The target is a transcriptional repressor from Brevibacillus: MDDALLEQATVKLREAGVRMTPQRRVILEYLYQQRNHPTADDIHREIGAKYPEFRALSVTTIYNNLKTLKKYGLIKEIYTQAGIARYDSNIDHHHHLLCTVCGSIADYYYPLRFPVDELRIDSDFTVEDIYVELRGICRLCKTQPELQAVSQPDQKVT

The starting design is a 63-residue minibinder: MKYKVKVFPYDEEILFGEVYNENGEVVAIDWVDPEEVKIEYNADTEAEVYEAVKEKVLKEILQ

A model of the two together, with the target as the first chain:
């Protein structure tokens, strides 16, 4: 329920001395609803198209507020090989599927069990967390084999 | 290109900034927490805070 999530986010920001501004609220609301790993440009375009009162928000304003939301743990930033950041409101521990043909990102929620005690680490290093990116070919790209053969993507495009 | 920036109270805690182009059209908006600009811009007085918000909102649309 978006209202409960927005209230929790508001409390979390206030505990850090940060206020929930209207553009932070609408960015979070979009991310809670869409679950599509958008870029800052995607968020800017979709919010401006949907809400007349936010149409004049600049993409720079969107990006700066995404940085703030990330800083306080309300969203995650996901980098693809292209180096273009995508954003995820699901801050719970999960993994990702990356399509190497189209660059699409999907969530992977099933537990992956790593026997951490069996990892070989060459330095004095304490493992605190593991995130896995499973790289492969998505359903749509598998059903269009001509795209696999022809469209080696620009690393900046998804 | 010349811009004009106006800043208004939005509520008890937050300021609202509007950027106008030469034709008087709003081309950018932002909501700004004055506490954030006090630190970033070393602003102490209310007038200094309002000027810092104007600068912040204008900078966000310029490259």
């Amino acid at each position: 329920m978006d209202d409960a999530l927005l209230e929790q986010a508001t409390v979390k920001l206030r505990e850090a001395g940060v206020r929930m501004t209207p553009q932070r609220r609408v960015i979070l609301e979009y991310l809670y609803q869409q679950r599509n790993h958008p870029t800052a440009d995607d968020i800017h375009r979709e919010i401006g198209a949907k809400y007349p009162e936010f149409r004049a928000l600049s993409v720079t304003t969107i990006y700066n507020n995404l940085k703030t939301l990330k800083k306080y743990g309300l969203i995650k930033e996901i980098y693809t090989q292209a180096g273009i950041a995508r954003y995820d409101s699901n801050i719970d521990h999960h993994h990702h599927l990356l399509c190497t043909v189209c660059g699409s990102i999907a969530d992977y929620y099933y537990p992956l069990r790593f026997p951490v005690d069996e990892l070989r680490i060459d330095s004095d290093f304490t493992v605190e967390d593991i995130y896995v990116e499973l790289r492969g070919i998505c359903r749509l790209c598998k059903t269009q084999p001509e795209l696999q053969a022809v469209s080696q993507p620009d690393q900046k495009v998804t | 290109m010349k811009y004009k920036v106006k800043v208004f109270p939005y509520d008890e805690e937050i300021l609202f900034g509007e950027v106008y182009n030469e034709n008087g059209e709003v081309v950018a908006i932002d909501w700004v927490d004055p506490e954030e600009v006090k630190i970033e811009y070393n602003a102490d007085t209310e007038a200094e805070v309002y000027e810092a918000v104007k600068e912040k909102v204008l900078k966000e649309i310029l490259q």

The binder's third strand lies against target Pro22, Gln23, Phe54, Ala56 and Leu57. Acidic binder residues meet target Arg14, Arg19 and Arg24, and the binder's second helix reaches target Thr60 and Thr61. All structures and binding effects here are computed, not measured.

## Variant 1: D30N

Binder Asp30, on the third strand, hydrogen-bonds to target Gln23. What happens when D30N removes its charge?

Result: Predicted binding is improved, and this becomes the running best. Asn30 keeps the bond, and binder Glu60 gains one to target Asn64. A neutral amide may cost less to shield from water than a carboxylate.

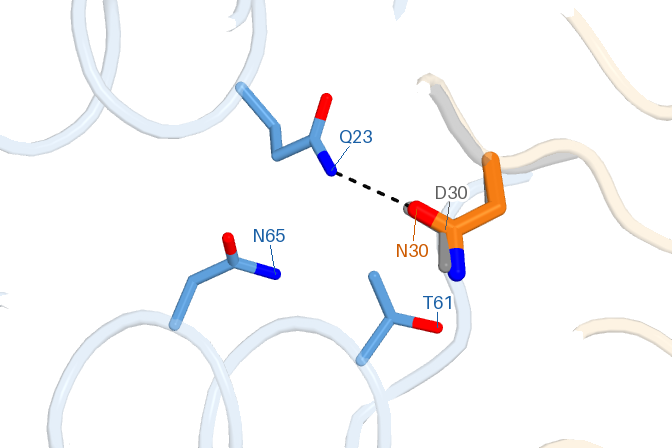
D30N near target Gln23, Thr61 and Asn65, with the old side chain gray, the new one orange and target residues blue. Each close-up shows one of several predicted models, with close polar atoms joined by dashes; a bond that most other predictions lack is treated as absent in the text.

## Variant 2: V5T

Binder Val5, on the first strand, has no stable target contact. Does the hydroxyl of V5T matter?

Result: Predicted binding is essentially unchanged, and Val5 stays. Thr5 also misses the target. Contacts appear elsewhere, including a salt bridge from binder Asp33 to target Arg19, without evident benefit.

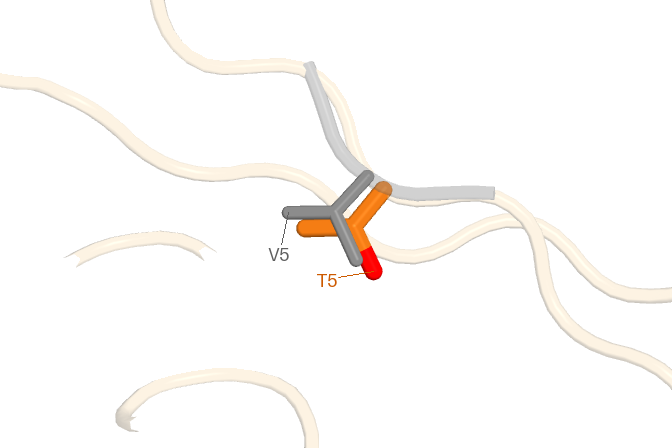
V5T, with no target residue close enough to draw.

## Variant 3: F8M

On the same strand, binder Phe8 also lacks a lasting target contact. What if F8M trades its ring for a flexible chain?

Result: The mutation is predicted to be tolerated, but is not kept. Met8 finds no target partner either, which probably explains the indifference.

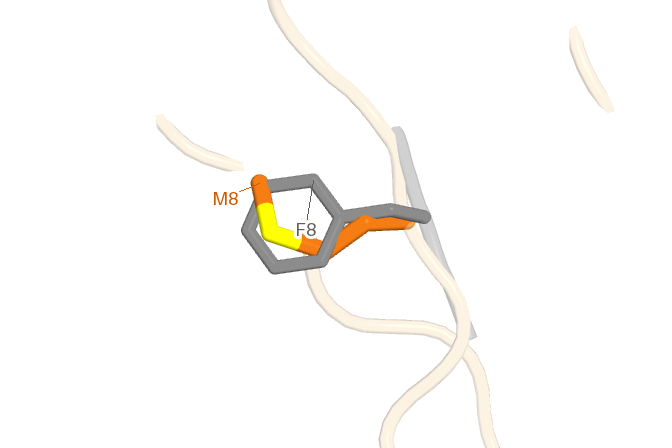
F8M, with no target residue in range.

## Variant 4: D44E

Binder Asp44 sits in a loop, off the interface. Does lengthening it with D44E change anything?

Result: There is no appreciable predicted gain or loss, so Asp44 remains. Glu44 carries the same charge and still does not engage the target.

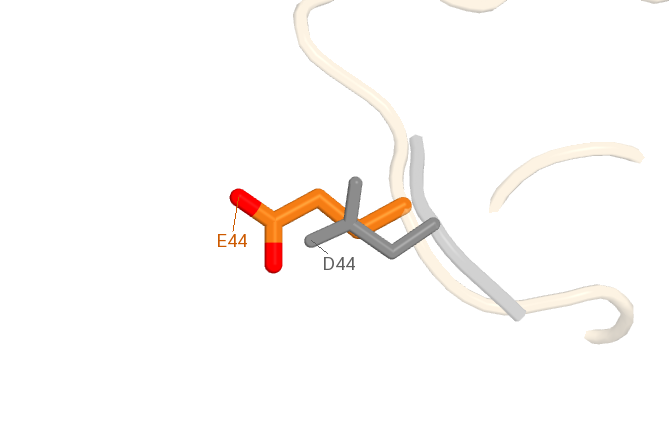
D44E, with no target residue nearby.

## Variant 5: I29Q

Binder Ile29, on the third strand, pairs backbone to backbone with target Ala56 and rests against Ala56 and Leu57. How does the polar I29Q fare?

Result: Predicted binding is reduced. Gln29 keeps those contacts, touches target Phe54 and hydrogen-bonds to the target backbone at Glu53, Arg55, Ala56 and Leu57. These bonds may not repay the cost of taking an amide out of water, whereas burying isoleucine is favorable in itself.

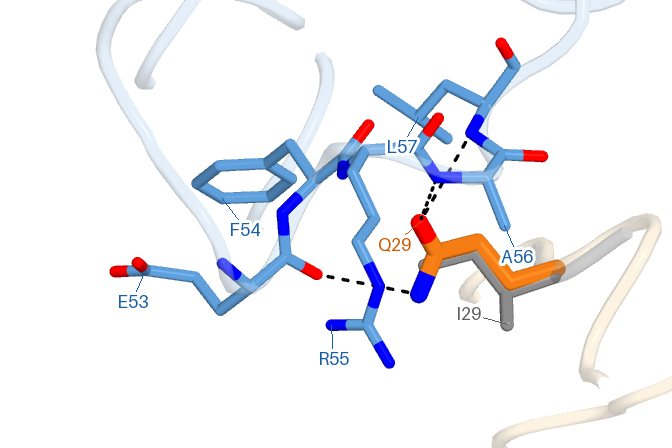
I29Q beside target Glu53 through Leu57.

## Variant 6: E36M

Binder Glu36, on the first helix, forms a salt bridge with target Arg24. What follows when E36M makes it nonpolar?

Result: This is a predicted loss. Met36 holds no steady target contact, so the missing charge pair is the likely cause.

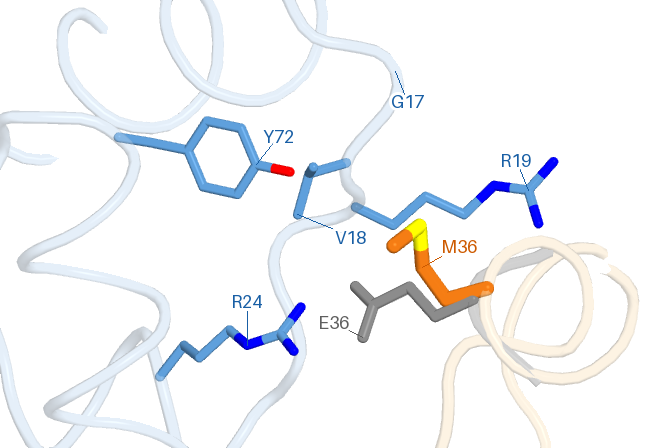
E36M near target Val18, Arg19 and Arg24.

## Variant 7: D33M

In the running best, binder loop residue Asp33 lies against target Arg19 and hydrogen-bonds to its backbone. How does the hydrophobic D33M compare?

Result: It is predicted to be damaging. Met33 touches target Val18 and Arg19 but loses the hydrogen bond. Binder Ile14 and Trp31 now meet target Thr21, while Trp31 leaves target Leu57. The new packing apparently cannot replace what is lost.

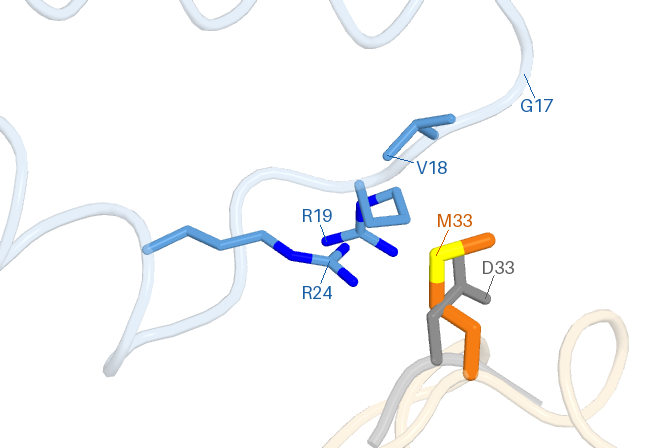
D33M near target Gly17, Val18, Arg19 and Arg24.

## Variant 8: N30K

Binder Asn30 hydrogen-bonds to target Gln23. What does a long, positive side chain do here, in N30K?

Result: Predicted binding is sharply reduced. The complex cannot be modelled reliably, so its contacts are unknown. Lysine may be too long for this spot, and its charge may suit the arginine-rich site poorly.

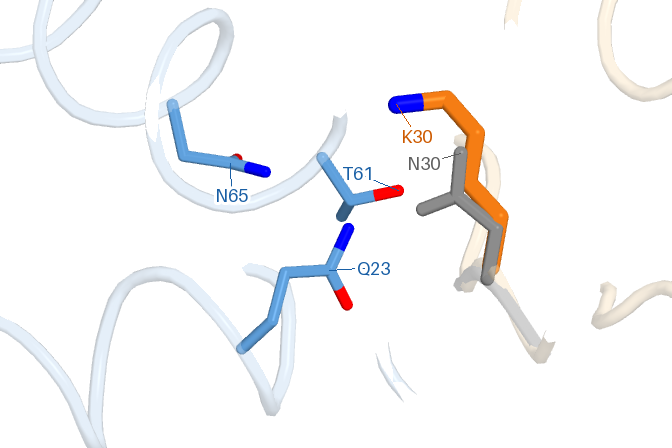
N30K with target Gln23, Thr61 and Asn65.

## Variant 9: V27G

Binder Val27, on the third strand, only grazes target Ala56. What happens when V27G removes its side chain?

Result: The predicted loss is large, and no dependable binding arrangement emerges. So faint a contact hardly explains this. Valine favors strands while glycine loosens them, so the mutation may unsettle the strand carrying binder residues 29 to 31.

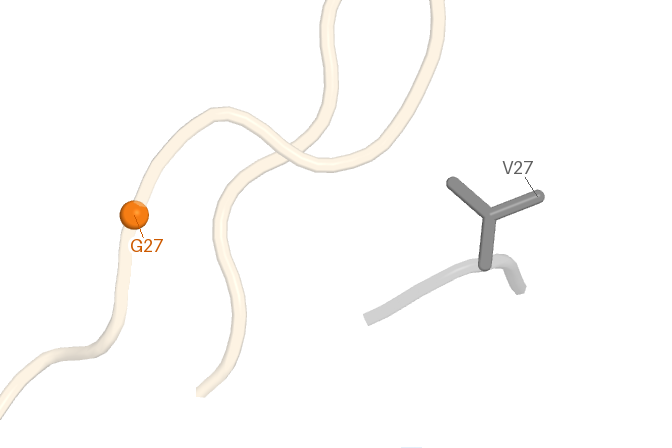
V27G laid onto the earlier design's pose, with no target residue close enough to draw.

## Variant 10: N30M

The amide of binder Asn30 bonds to target Gln23. How does N30M, uncharged but nonpolar, behave?

Result: It is predicted to be severely damaging, and the binder's placement becomes uncertain. Taken with aspartate and lysine, this suggests that the position needs a short, neutral, polar side chain.

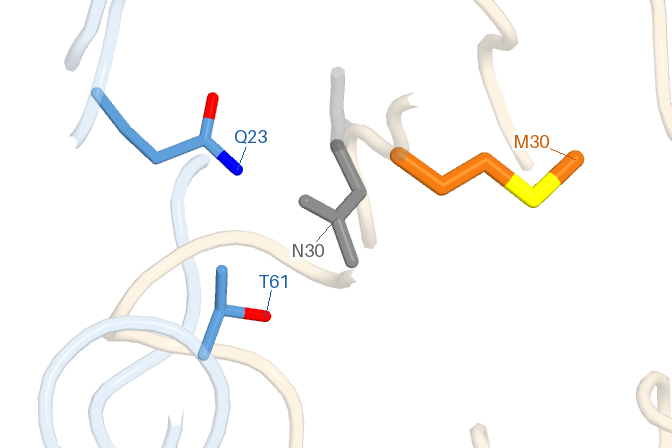
N30M laid onto the earlier design's pose, near target Gln23 and Thr61.

## Variant 11: E36D

Binder Glu36 pairs with target Arg24. What if E36D keeps the charge on a shorter chain?

Result: Predicted binding is reduced, although Asp36 retains the salt bridge and binder Ile14 gains contact with target Thr21. The contacts do not explain the loss; perhaps the shorter reach strains the pairing.

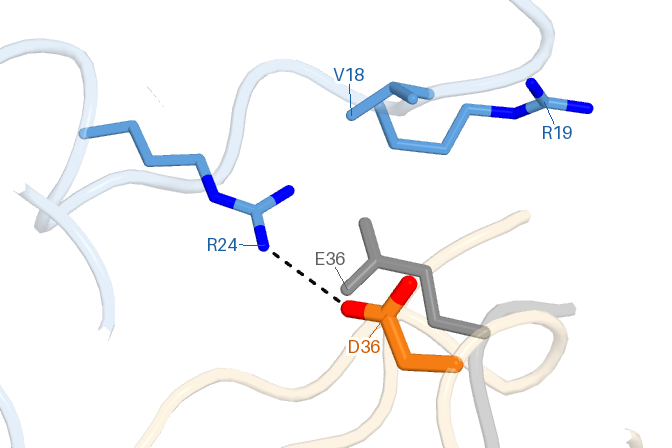
E36D beside target Val18, Arg19 and Arg24.

## Variant 12: E36F

What happens when E36F puts an aromatic ring where binder Glu36 meets target Arg24?

Result: A large predicted loss follows. Phe36 leans on target Val18, and the salt bridge is gone. Fitting a rigid, bulky ring here may add to the cost of losing the charge.

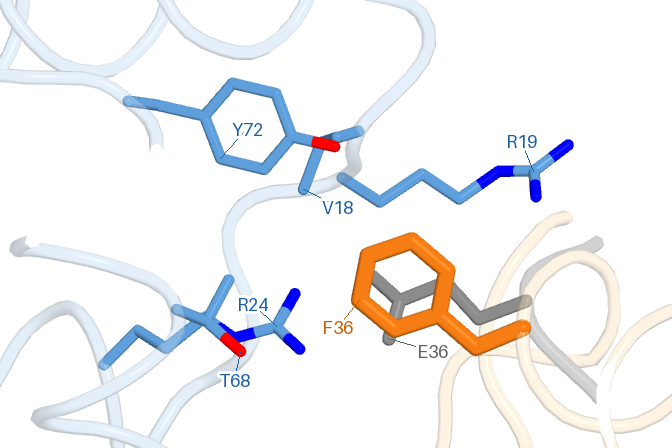
E36F near target Val18, Arg24, Thr68 and Tyr72.

## Variant 13: I14L

Binder Ile14, on the second strand, rests against target Arg19. Does moving its branch point with I14L matter?

Result: Predicted binding is about the same, and Ile14 stays. Leu14 touches target Thr21 as well as Arg19, but the two isomers seem to serve equally well.

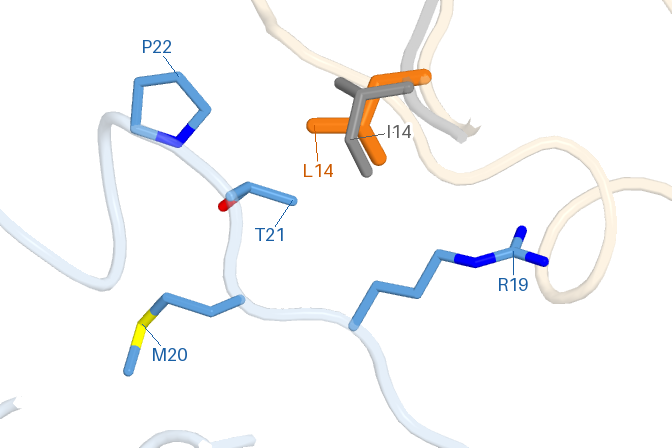
I14L beside target Arg19, Met20, Thr21 and Pro22.

## Variant 14: E60Q

Binder Glu60, on the second helix, hydrogen-bonds to target Thr61 and Asn64. It also lies against target Thr60, bonding to it through its own backbone. What does neutralizing it with E60Q do?

Result: The mutation is predicted to be damaging. Gln60 bonds only to Thr61, though binder Asp33 gains a salt bridge to target Arg19. The carboxylate, a stronger hydrogen-bond acceptor, probably holds this polar network together better.

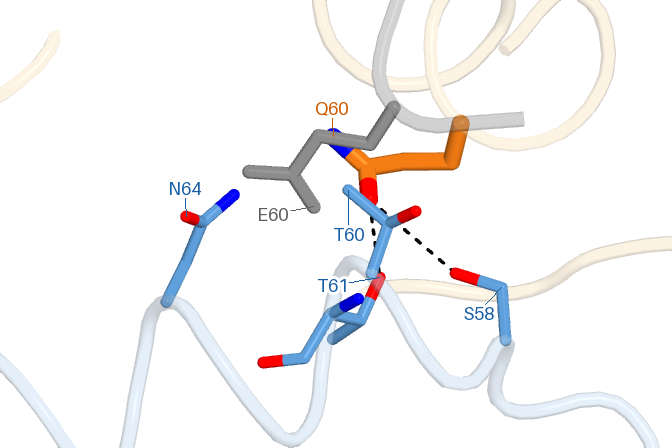
E60Q with target Ser58, Thr60, Thr61 and Asn64.

## Variant 15: E36A

E36A trims binder Glu36, the partner of target Arg24, to a methyl group. How does a small side chain do?

Result: Predicted binding is reduced, and Ala36 has no lasting target contact. The substitutions here together suggest that both charge and reach matter.

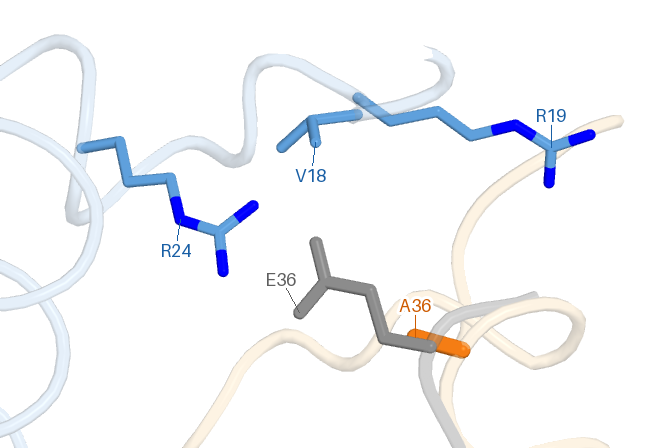
E36A near target Val18, Arg19 and Arg24.

## Variant 16: I61F

Binder Ile61, on the second helix, just brushes target Ser58. What does the larger, aromatic I61F bring?

Result: It is predicted to be advantageous, and joins D30N in the running best. Phe61 still only skims Ser58, so direct contacts do not explain the gain. The ring might help seat the end of the helix.

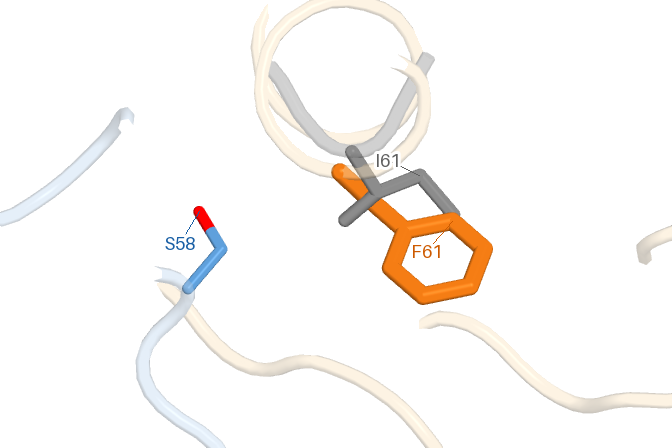
I61F beside target Ser58.

## Variant 17: E60S

Binder Glu60 now bonds through its backbone to target Ser58 and Thr60, hydrogen-bonds to Thr61 and Asn64, and presses against Thr60 and Asn64. What if E60S substitutes a short hydroxyl side chain?

Result: This gives a predicted loss. Ser60 keeps only the backbone bond to Ser58, and binder Gln63 loses touch with Thr60. Serine is probably too short, and new contacts from binder Asn30 to target Thr61 and binder Trp31 to target Thr21 do not compensate.

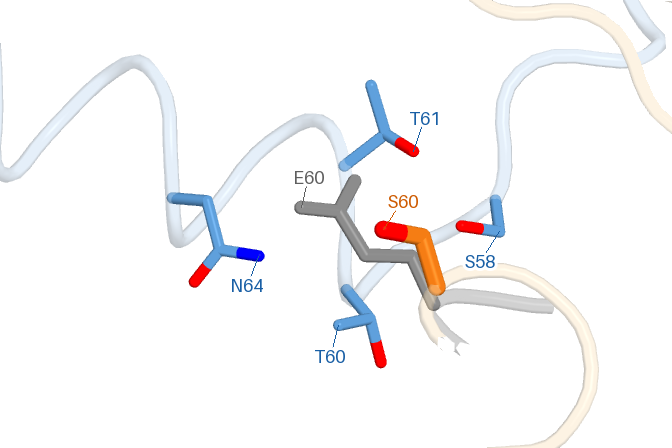
E60S with target Ser58, Thr60, Thr61 and Asn64.

## Variant 18: I14L

Binder Ile14 still lies against target Arg19. How does I14L behave with Phe61 in the binder?

Result: It is again predicted to be tolerated, and is not kept. Leu14 adds contact with target Thr21, while binder Asp33 loses its bond to the Arg19 backbone. As before, either isomer appears adequate.

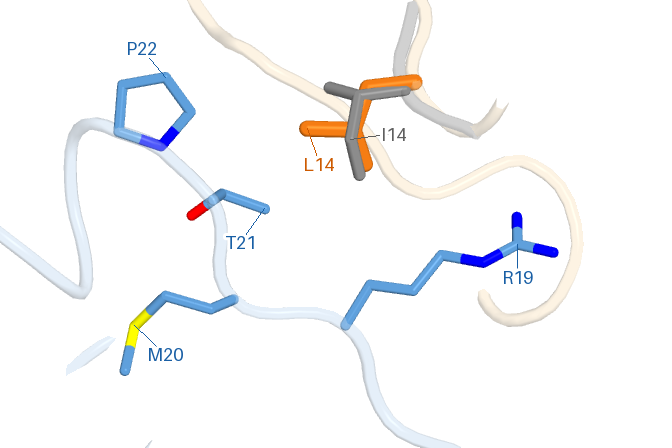
I14L near target Arg19 through Pro22.

## What this target wants

The overall best design, D30N/I61F, has greatly improved predicted binding over the start and a confidently modelled interface: MKYKVKVFPYDEEILFGEVYNENGEVVAINWVDPEEVKIEYNADTEAEVYEAVKEKVLKEFLQ

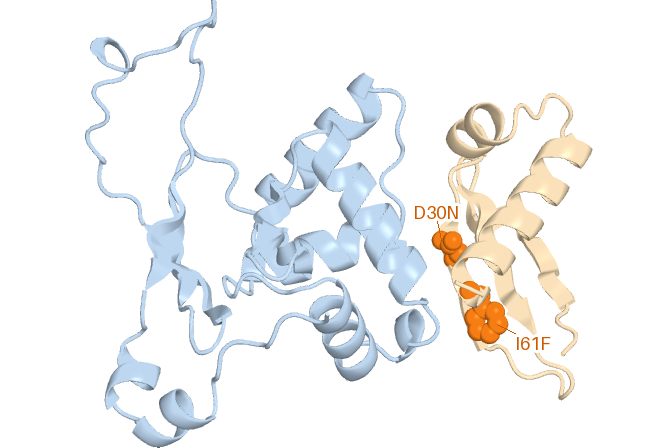
The final complex, with the target pale blue, the binder pale orange and binder Asn30 and Phe61 as orange spheres.

The predictions favor a binder strand that pairs with target Ala56, with hydrophobic Ile29 against target Leu57 and small, neutral Asn30 bonding to target Gln23. Binder Trp31 covers target Pro22, Gln23, Phe54 and Leu57, binder Tyr10 meets Pro22, and binder Glu13 pairs with target Arg14 and Arg19, though no variant tests these three positions.

Around that strand, the predictions favor acidic binder residues: Asp33 at target Arg19, Glu36 at target Arg24, and Glu60 at target Thr61 and Asn64. Binder position 14 accepts isoleucine or leucine. Binder Val27 and Phe61 are preferred despite little target contact, possibly because they support the fold.

The changes to avoid, by these predictions, are glycine at binder position 27, glutamine at 29, long or charged side chains at 30, methionine at 33, and shortening or neutralizing the glutamates at 36 and 60.